# Fitting a nanobody to a helix and its neighbouring strands

A glutamate near the start of a helix is the landmark of this site: in the starting design, several nanobody side chains gather around it. Beside it lie strands rich in valine and isoleucine. The target is ABC-three component system middle component 4 from Bacillaceae, possibly a single domain of it. All structures and outcomes here are computed by a structural model, so they are plausible but untested.

Target sequence: MNKKVPFIIPENDLGFRITRLLILIGELGLNKNKKPLLTLEKVAIFDFLLKNPFILDKVLVAEGKIKGIVLDETETGSIESQYPNIINLFDYGSIRGYIQLLVSFNLIEVVTVDSYLYITSEKGKEIIDKLSSTHISRIKELSKAMIVLRNMSSTQLVKKIKPFVKGI

Starting nanobody: QVQLVESGGGLVQAGGSLRLSCAASGISIKFYPLAWYRQDPGKQRALVARIYTLGVTTYDDSVKGRFTISRDNAKNTVHLQMNSLKPEDTAVYYCNAQNPAGGLNYWGQGTQVTVSS

Co-folded model of the target and the binder:
Amino acid sequence: MNKKVPFIIPENDLGFRITRLLILIGELGLNKNKKPLLTLEKVAIFDFLLKNPFILDKVLVAEGKIKGIVLDETETGSIESQYPNIINLFDYGSIRGYIQLLVSFNLIEVVTVDSYLYITSEKGKEIIDKLSSTHISRIKELSKAMIVLRNMSSTQLVKKIKPFVKGI
Amino acid sequence: QVQLVESGGGLVQAGGSLRLSCAASGISIKFYPLAWYRQDPGKQRALVARIYTLGVTTYDDSVKGRFTISRDNAKNTVHLQMNSLKPEDTAVYYCNAQNPAGGLNYWGQGTQVTVSS
């Protein structure tokens, strides 16, 4: 991330947030058999893990990876939370809006079998493939680390995250 | 001007096969979800199969295992391989290119498939 504008918060940049979600869907949207697997809830949960790499590392280690992810110094903090419901940590409303924008730009597609599942379009893939920066590379790296989690249900994912949000 | 032109329909005996083709001009199908629909007399068109831009496919339950949708982006064509045909598969079949941004969908003129017992 460019730090030359230190007190304008980059997380308000719609383009940055849309790009992060596009990359996430591109890396996790299909299993190896080309079957769609990302519901809205799973997109929101995986985006939470992208934004909280310390928690992602703990989840990956608990799932049997000897080495989770390599954290930088800005990523080593944990979330101390007193939320009575962990679901309040996942910003489903904002994620729904960003998904609708991605669909309207033809960057992702909606597969409607029994539920709405999200996958990358050809246009979205071409855009992802042209992106190059340290931040883009980190988002891709973290998303790829979550491939081992992609087949879990949203309920399973929440259970795996819960122990690490309450400070332990 | 966008055109979708179907071919490959006809008369076939039950248990037989047909391969429908749809040639597109005026668009690059690479960027469009493509589908085959069928229409029975007096009914609305019903989705038979869809293929998304990166190759994910979906099928109506009545044709799973018997029909295969495919795309050839280099030739700008989409196909429907129809195997183990039944008399109830008799319909007019339409090629469709879905505008993902919510604009106009593109439709072909249709090709008749008739399966005799």

Numbering runs sequentially along each chain, without an antibody scheme. The landmark is target Glu122. In CDR1, binder Lys30 and Phe31 meet it and nearby Glu126. In CDR2, binder Tyr52, Thr53, Leu54 and Val56 spread across the strands, the helix and an adjacent loop. In CDR3, binder Pro100 rests on target Asn106. Every mutation is in the nanobody and is made on the running best, initially the starting design.

## The strands and their surroundings

Q: Is predicted binding to the target preserved in the Thr58→Ile variant?

A: Preserved and improved. Binder Thr58, in CDR2, only grazes target Val111 and Val113. Isoleucine remains a light touch but also reaches Thr112, while binder Tyr52 gains packing against target Val110. Replacing a hydroxyl with hydrocarbon plausibly suits this valine-rich edge, although the contact changes are small. This variant becomes the running best.

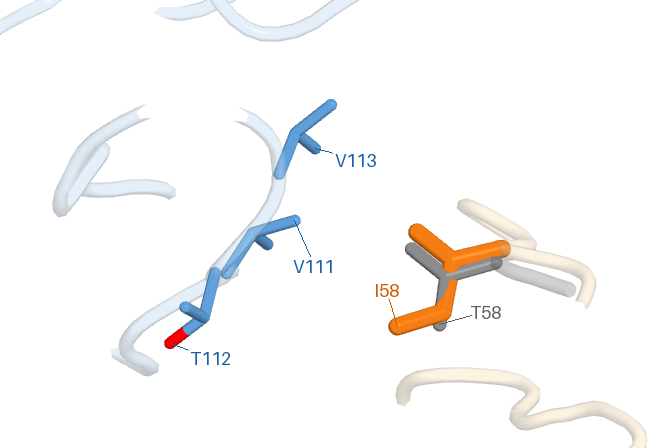
Thr58→Ile beside target Val111, Thr112 and Val113, with the old side chain gray, the new one orange and target residues blue. Here and below, any dashes link polar atoms that lie close in one sampled model; the text counts only contacts that most of the models share.

Q: Where does the Phe31→Lys/Tyr52→Val/Val56→Ser variant stand relative to the running best in predicted binding?

A: Far behind, and the model cannot place it reliably on the target. In the running best, Phe31 lies against target Glu122 and Glu126. Tyr52 covers target Glu109, Val110, Val111 and Ile119 and hydrogen-bonds to the Val110 backbone, while Val56 nestles against target Leu30, Pro36 and Ile119. Removing two rings and making a nonpolar side chain polar probably sacrifices much of this packing, but the blame cannot be divided.

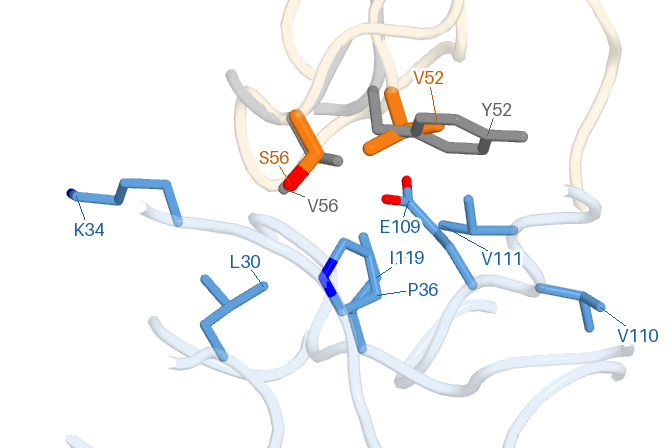
Tyr52→Val and Val56→Ser, overlaid on the earlier pose, near target Leu30, Pro36, Glu109, Val110, Val111 and Ile119.

Q: Could you let me know whether Pro33→Ile is likely to hurt the interaction?

A: No, the predicted interaction stays about the same. Proline, in CDR1, skims target Glu109, whereas the longer isoleucine packs against it. Binder Pro100 also reaches Glu109, and the backbone of binder Ala101 hydrogen-bonds to target Asn106. These extra contacts bring no clear advantage, and the running best keeps Pro33.

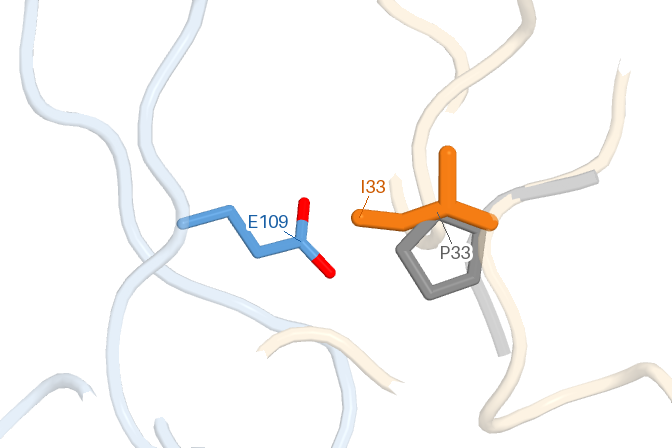
Pro33→Ile next to target Glu109.

Q: Does Ala101→Ser favour predicted binding or disfavour it?

A: Neither, it seems. At this CDR3 position, alanine and serine alike only brush target Ser104. The added hydroxyl finds no hydrogen-bond partner on the target in this pose, which may be why it matters so little. The mutation is not kept.

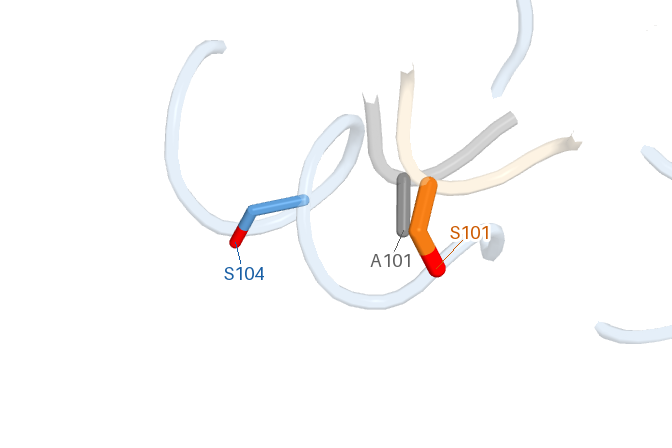
Ala101→Ser next to target Ser104.

Q: Is the Leu54→Glu/Val56→Trp/Pro100→Asn variant a gain or a loss for predicted binding, in your view?

A: Seemingly a large loss, with no dependable pose. Leu54 had packed against target Thr120, Ser121, Glu122 and Lys125, Val56 against the nonpolar patch around Leu30, and Pro100 against Asn106. Glutamate could be repelled by Glu122, tryptophan could crowd the patch, and losing proline could loosen CDR3. Any of these might contribute, and the variant is set aside.

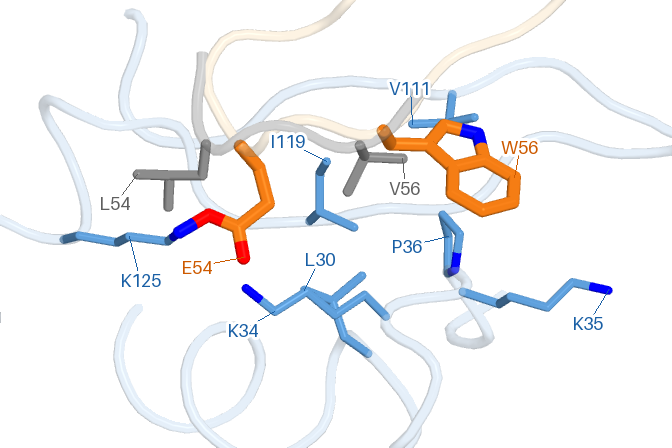
Leu54→Glu and Val56→Trp among target Leu30, Lys34, Pro36, Val111, Ile119 and Lys125.

## From the strands to the helix

Q: Is binding expected to be preserved in the Tyr52→His variant?

A: No, it is predicted to fall sharply, and no convincing complex emerges. Tyrosine spans the target strands from Glu109 to Ile119 and hydrogen-bonds to the Val110 backbone. Histidine is also aromatic, but shorter and more polar, so it probably cannot provide both the coverage and the reach. Tyr52 stays.

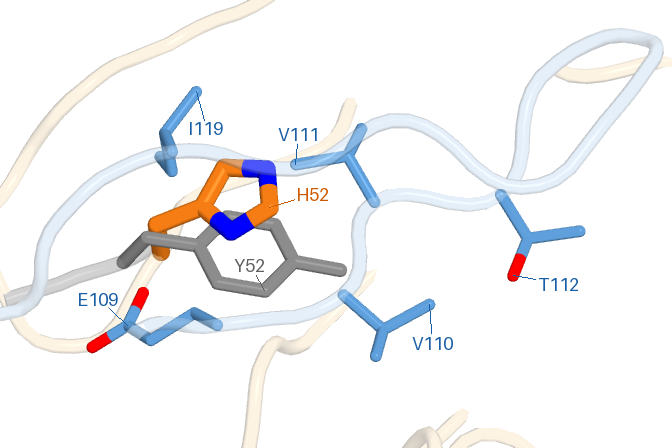
Tyr52→His against target Glu109, Val110, Val111, Thr112 and Ile119.

Q: Would you please tell me where the Leu54→Phe variant stands relative to the running best?

A: Far behind in predicted binding, without a trustworthy pose. Leucine fits where the target strand turns into the helix, against Thr120, Ser121, Glu122 and Lys125. Phenylalanine is also hydrophobic, so the likelier difficulty is shape: a broad, rigid ring may not fit this corner. Leu54 is retained.

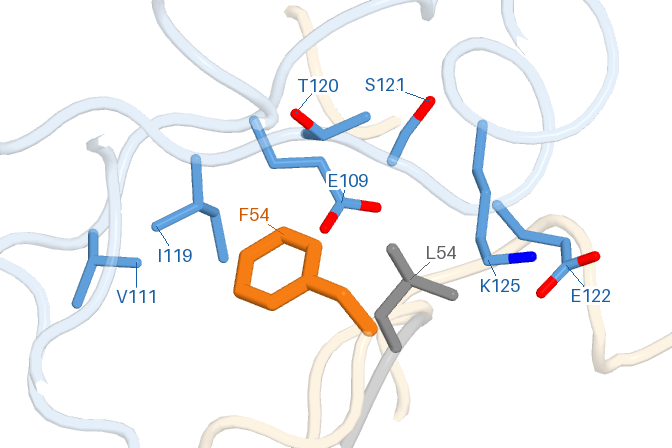
Leu54→Phe, overlaid on the earlier pose, near target Ile119, Thr120, Ser121, Glu122 and Lys125.

Q: Is Lys30→Ser likely to hurt the interaction with the target?

A: Yes, it is predicted to hurt badly. Lysine packs along target Glu122 and forms salt bridges with Glu122 and Glu126. The short, neutral serine makes only glancing contact with Glu122, and binder Tyr52 also loses its packing on target Val110. The acidic helix face seems to need a long, positively charged partner, so Lys30 stays.

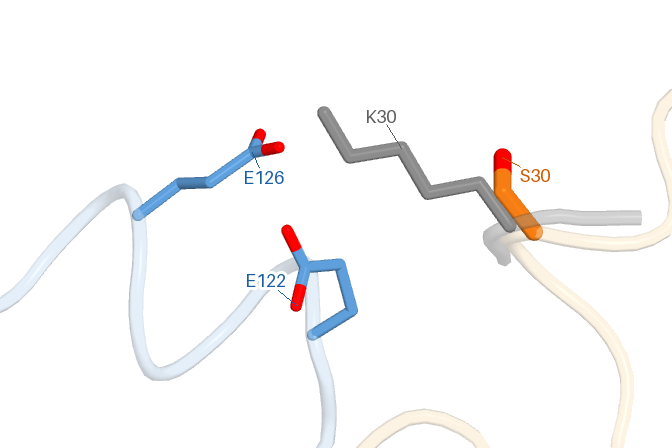
Lys30→Ser facing target Glu122 and Glu126.

## Where CDR1 and CDR3 meet the target

Q: Does Phe31→Tyr/Pro33→Ile/Gln98→Arg favour binding or disfavour it?

A: It favours it, according to the prediction. Tyr31 keeps the ring contacts with target Glu122 and Glu126, adds packing on Lys123 and hydrogen-bonds to Glu126. Ile33 again packs on target Glu109. Position 98, in CDR3, has no persistent target contact as either glutamine or arginine. Elsewhere, binder Val56 gains target Val111, Asn99 gains Asn106, and Pro100 gains Glu109.

A hydroxyl that can donate to a carboxylate makes tyrosine an appealing explanation, especially as Pro33→Ile alone changed little. Still, neither Tyr31 nor Arg98 is tested separately, so the credit belongs to the combination. All three mutations enter the running best.

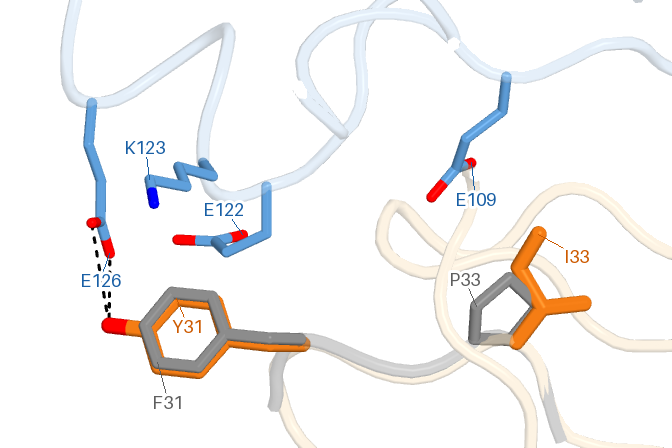
Phe31→Tyr and Pro33→Ile with target Glu109, Glu122, Lys123 and Glu126.

Q: Would you kindly tell me whether the Ala101→Phe variant is a gain or a loss?

A: Seemingly a heavy loss for predicted binding. In the current running best, Ala101 packs on target Ser104 and its backbone hydrogen-bonds to Asn106. Phenylalanine gives up these contacts and merely grazes target Lys123. Binder Asn99 also loses its packing on Asn106, and Pro100 on Glu109. The ring appears too bulky to let CDR3 lie close, and it is not adopted.

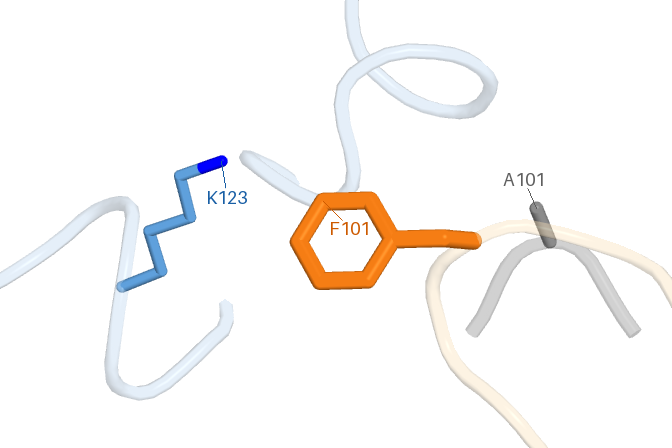
Ala101→Phe near target Lys123, with the earlier binder overlaid on the new pose.

Q: Is predicted binding preserved in the Lys30→His variant?

A: No, it is greatly reduced, and the model finds no reliable placement. Histidine is shorter than lysine and mostly uncharged at neutral pH, making it a poor substitute in the salt bridges to target Glu122 and Glu126. As with serine, the result suggests that polarity without reach and charge is insufficient. Lys30 remains.

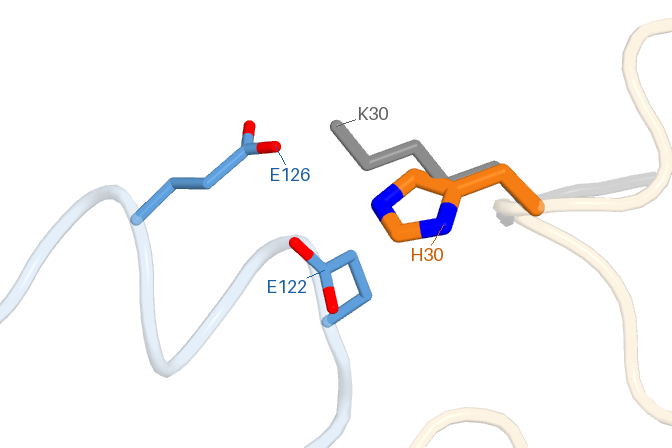
Lys30→His, overlaid on the earlier pose, facing target Glu122 and Glu126.

Q: Where does Ala101→Ser stand when it is made on the current running best?

A: Ahead of it in predicted binding. Serine keeps alanine's packing on target Ser104 and the backbone hydrogen bond to Asn106, and adds a side-chain hydrogen bond to Asn106. The same mutation made little difference earlier, when this position hardly met the target. The intervening mutations seem to have seated CDR3 close enough for the hydroxyl to be useful. Ser101 joins the running best.

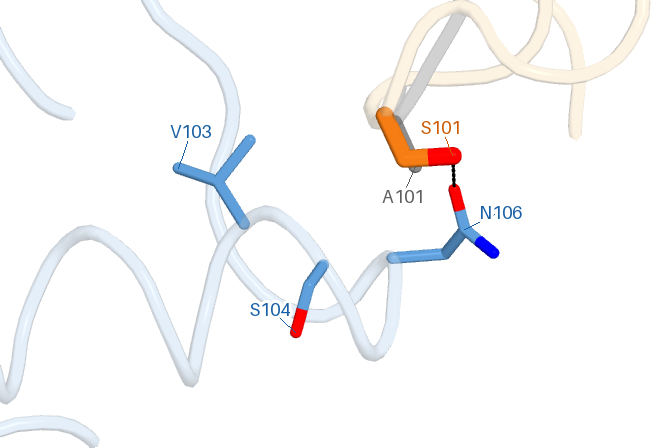
Ala101→Ser beside target Val103, Ser104 and Asn106.

## The tip of CDR2

Q: If it isn't too much trouble, could you tell me whether Leu54→Gln is likely to hurt the interaction?

A: No, it is predicted to stay about the same. Leucine now packs on target Ser121, Glu122 and Lys125. Glutamine keeps the packing on Ser121 and Lys125, trades that on Glu122 for a hydrogen bond, and makes a backbone hydrogen bond to target Lys34. Set against phenylalanine, this suggests that moderate size and flexibility matter more here than hydrophobicity. With no clear gain, Leu54 stays.

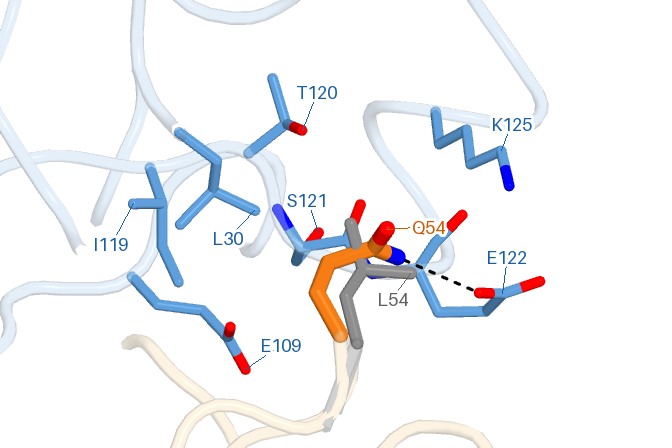
Leu54→Gln among target Ile119, Thr120, Ser121, Glu122 and Lys125.

Q: Does Tyr31→Leu/Leu54→Lys/Pro100→Asn favour predicted binding or disfavour it?

A: It strongly disfavours it, leaving no credible pose. Leucine at 31 lacks the ring that lay on the target helix and the hydroxyl that reached Glu126. Lysine at 54 would bring positive charge near target Lys125, though also near Glu122. Asparagine removes the rigid proline that packed on target Asn106 and Glu109. The effects cannot be separated, and none of the mutations is kept.

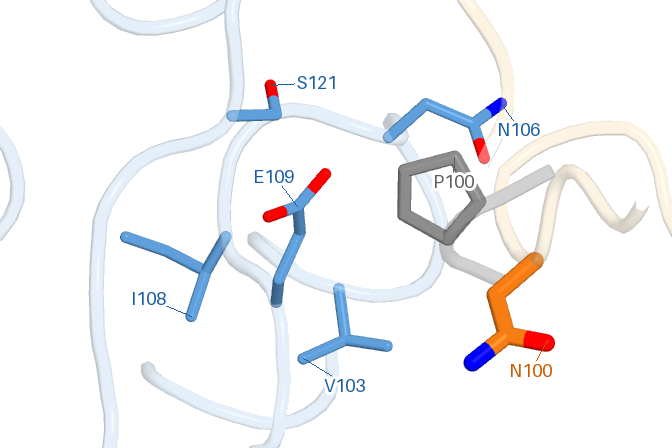
Pro100→Asn, overlaid on the earlier pose, near target Val103, Asn106, Ile108 and Glu109.

Q: In your view, is the Thr53→Met/Leu54→Lys/Ile58→Pro variant a gain or a loss?

A: Seemingly a large loss in predicted binding, and its position on the target is uncertain. Thr53 links strand and helix: it packs on target Glu109 and Glu122, hydrogen-bonds to Glu109 through backbone and side chain, and hydrogen-bonds to the Glu122 backbone. Methionine is longer and has no hydroxyl. Lysine again replaces the leucine at the start of the helix, and proline could distort the binder strand where Ile58 lightly meets the target. No single cause is isolated, and the running best is unchanged.

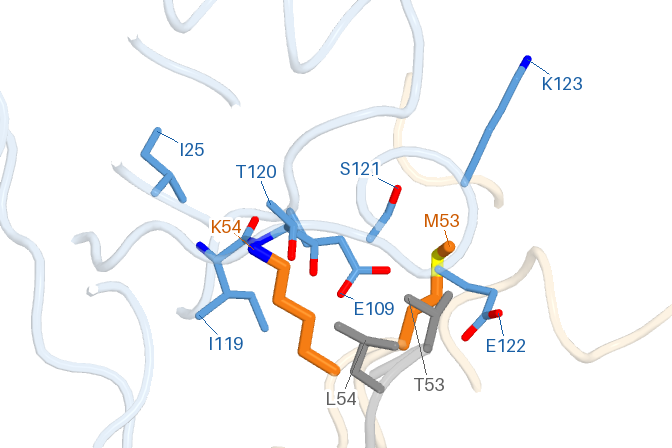
Thr53→Met and Leu54→Lys, overlaid on the earlier pose, near target Glu109, Ile119, Thr120, Ser121 and Glu122.

## The whole interface

The best design overall carries Phe31→Tyr/Pro33→Ile/Thr58→Ile/Gln98→Arg/Ala101→Ser. It is predicted to bind far better than the starting design, and the model is confident in its interface.

Final nanobody: QVQLVESGGGLVQAGGSLRLSCAASGISIKYYILAWYRQDPGKQRALVARIYTLGVTIYDDSVKGRFTISRDNAKNTVHLQMNSLKPEDTAVYYCNARNPSGGLNYWGQGTQVTVSS

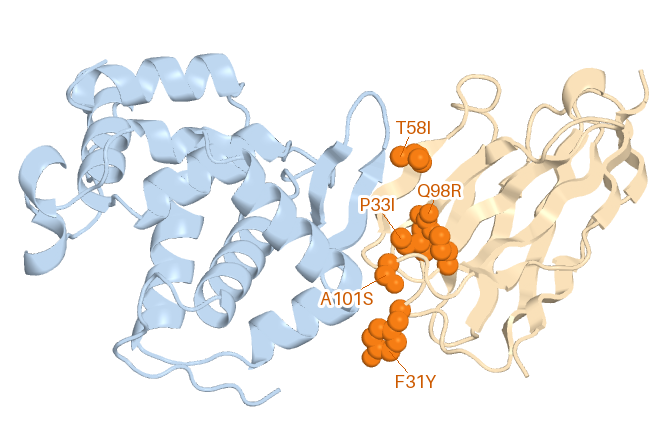
The final complex, with the target pale blue, the binder pale orange and side chains that differ from the start as orange spheres.

At the target's acidic helix face, Glu122 and Glu126, the predictions favour a long, positive side chain at binder position 30 and an aromatic ring at 31, with tyrosine in the best design. Across the strands they favour Tyr52, which combines broad packing with a hydrogen bond to the target backbone, and isoleucine over threonine at 58. The small, hydrogen-bonding Thr53 and compact, nonpolar Val56 also carry contacts, as does Pro100, although all three are changed only alongside other mutations.

Position 54 suits a medium-sized, flexible side chain, leucine or glutamine. Position 101 suits a small one, with serine preferred once CDR3 lies against target Ser104 and Asn106. The predictions argue against phenylalanine at 54 or 101, histidine at 52, short or neutral replacements for Lys30, and drastic changes to several well-packed positions at once.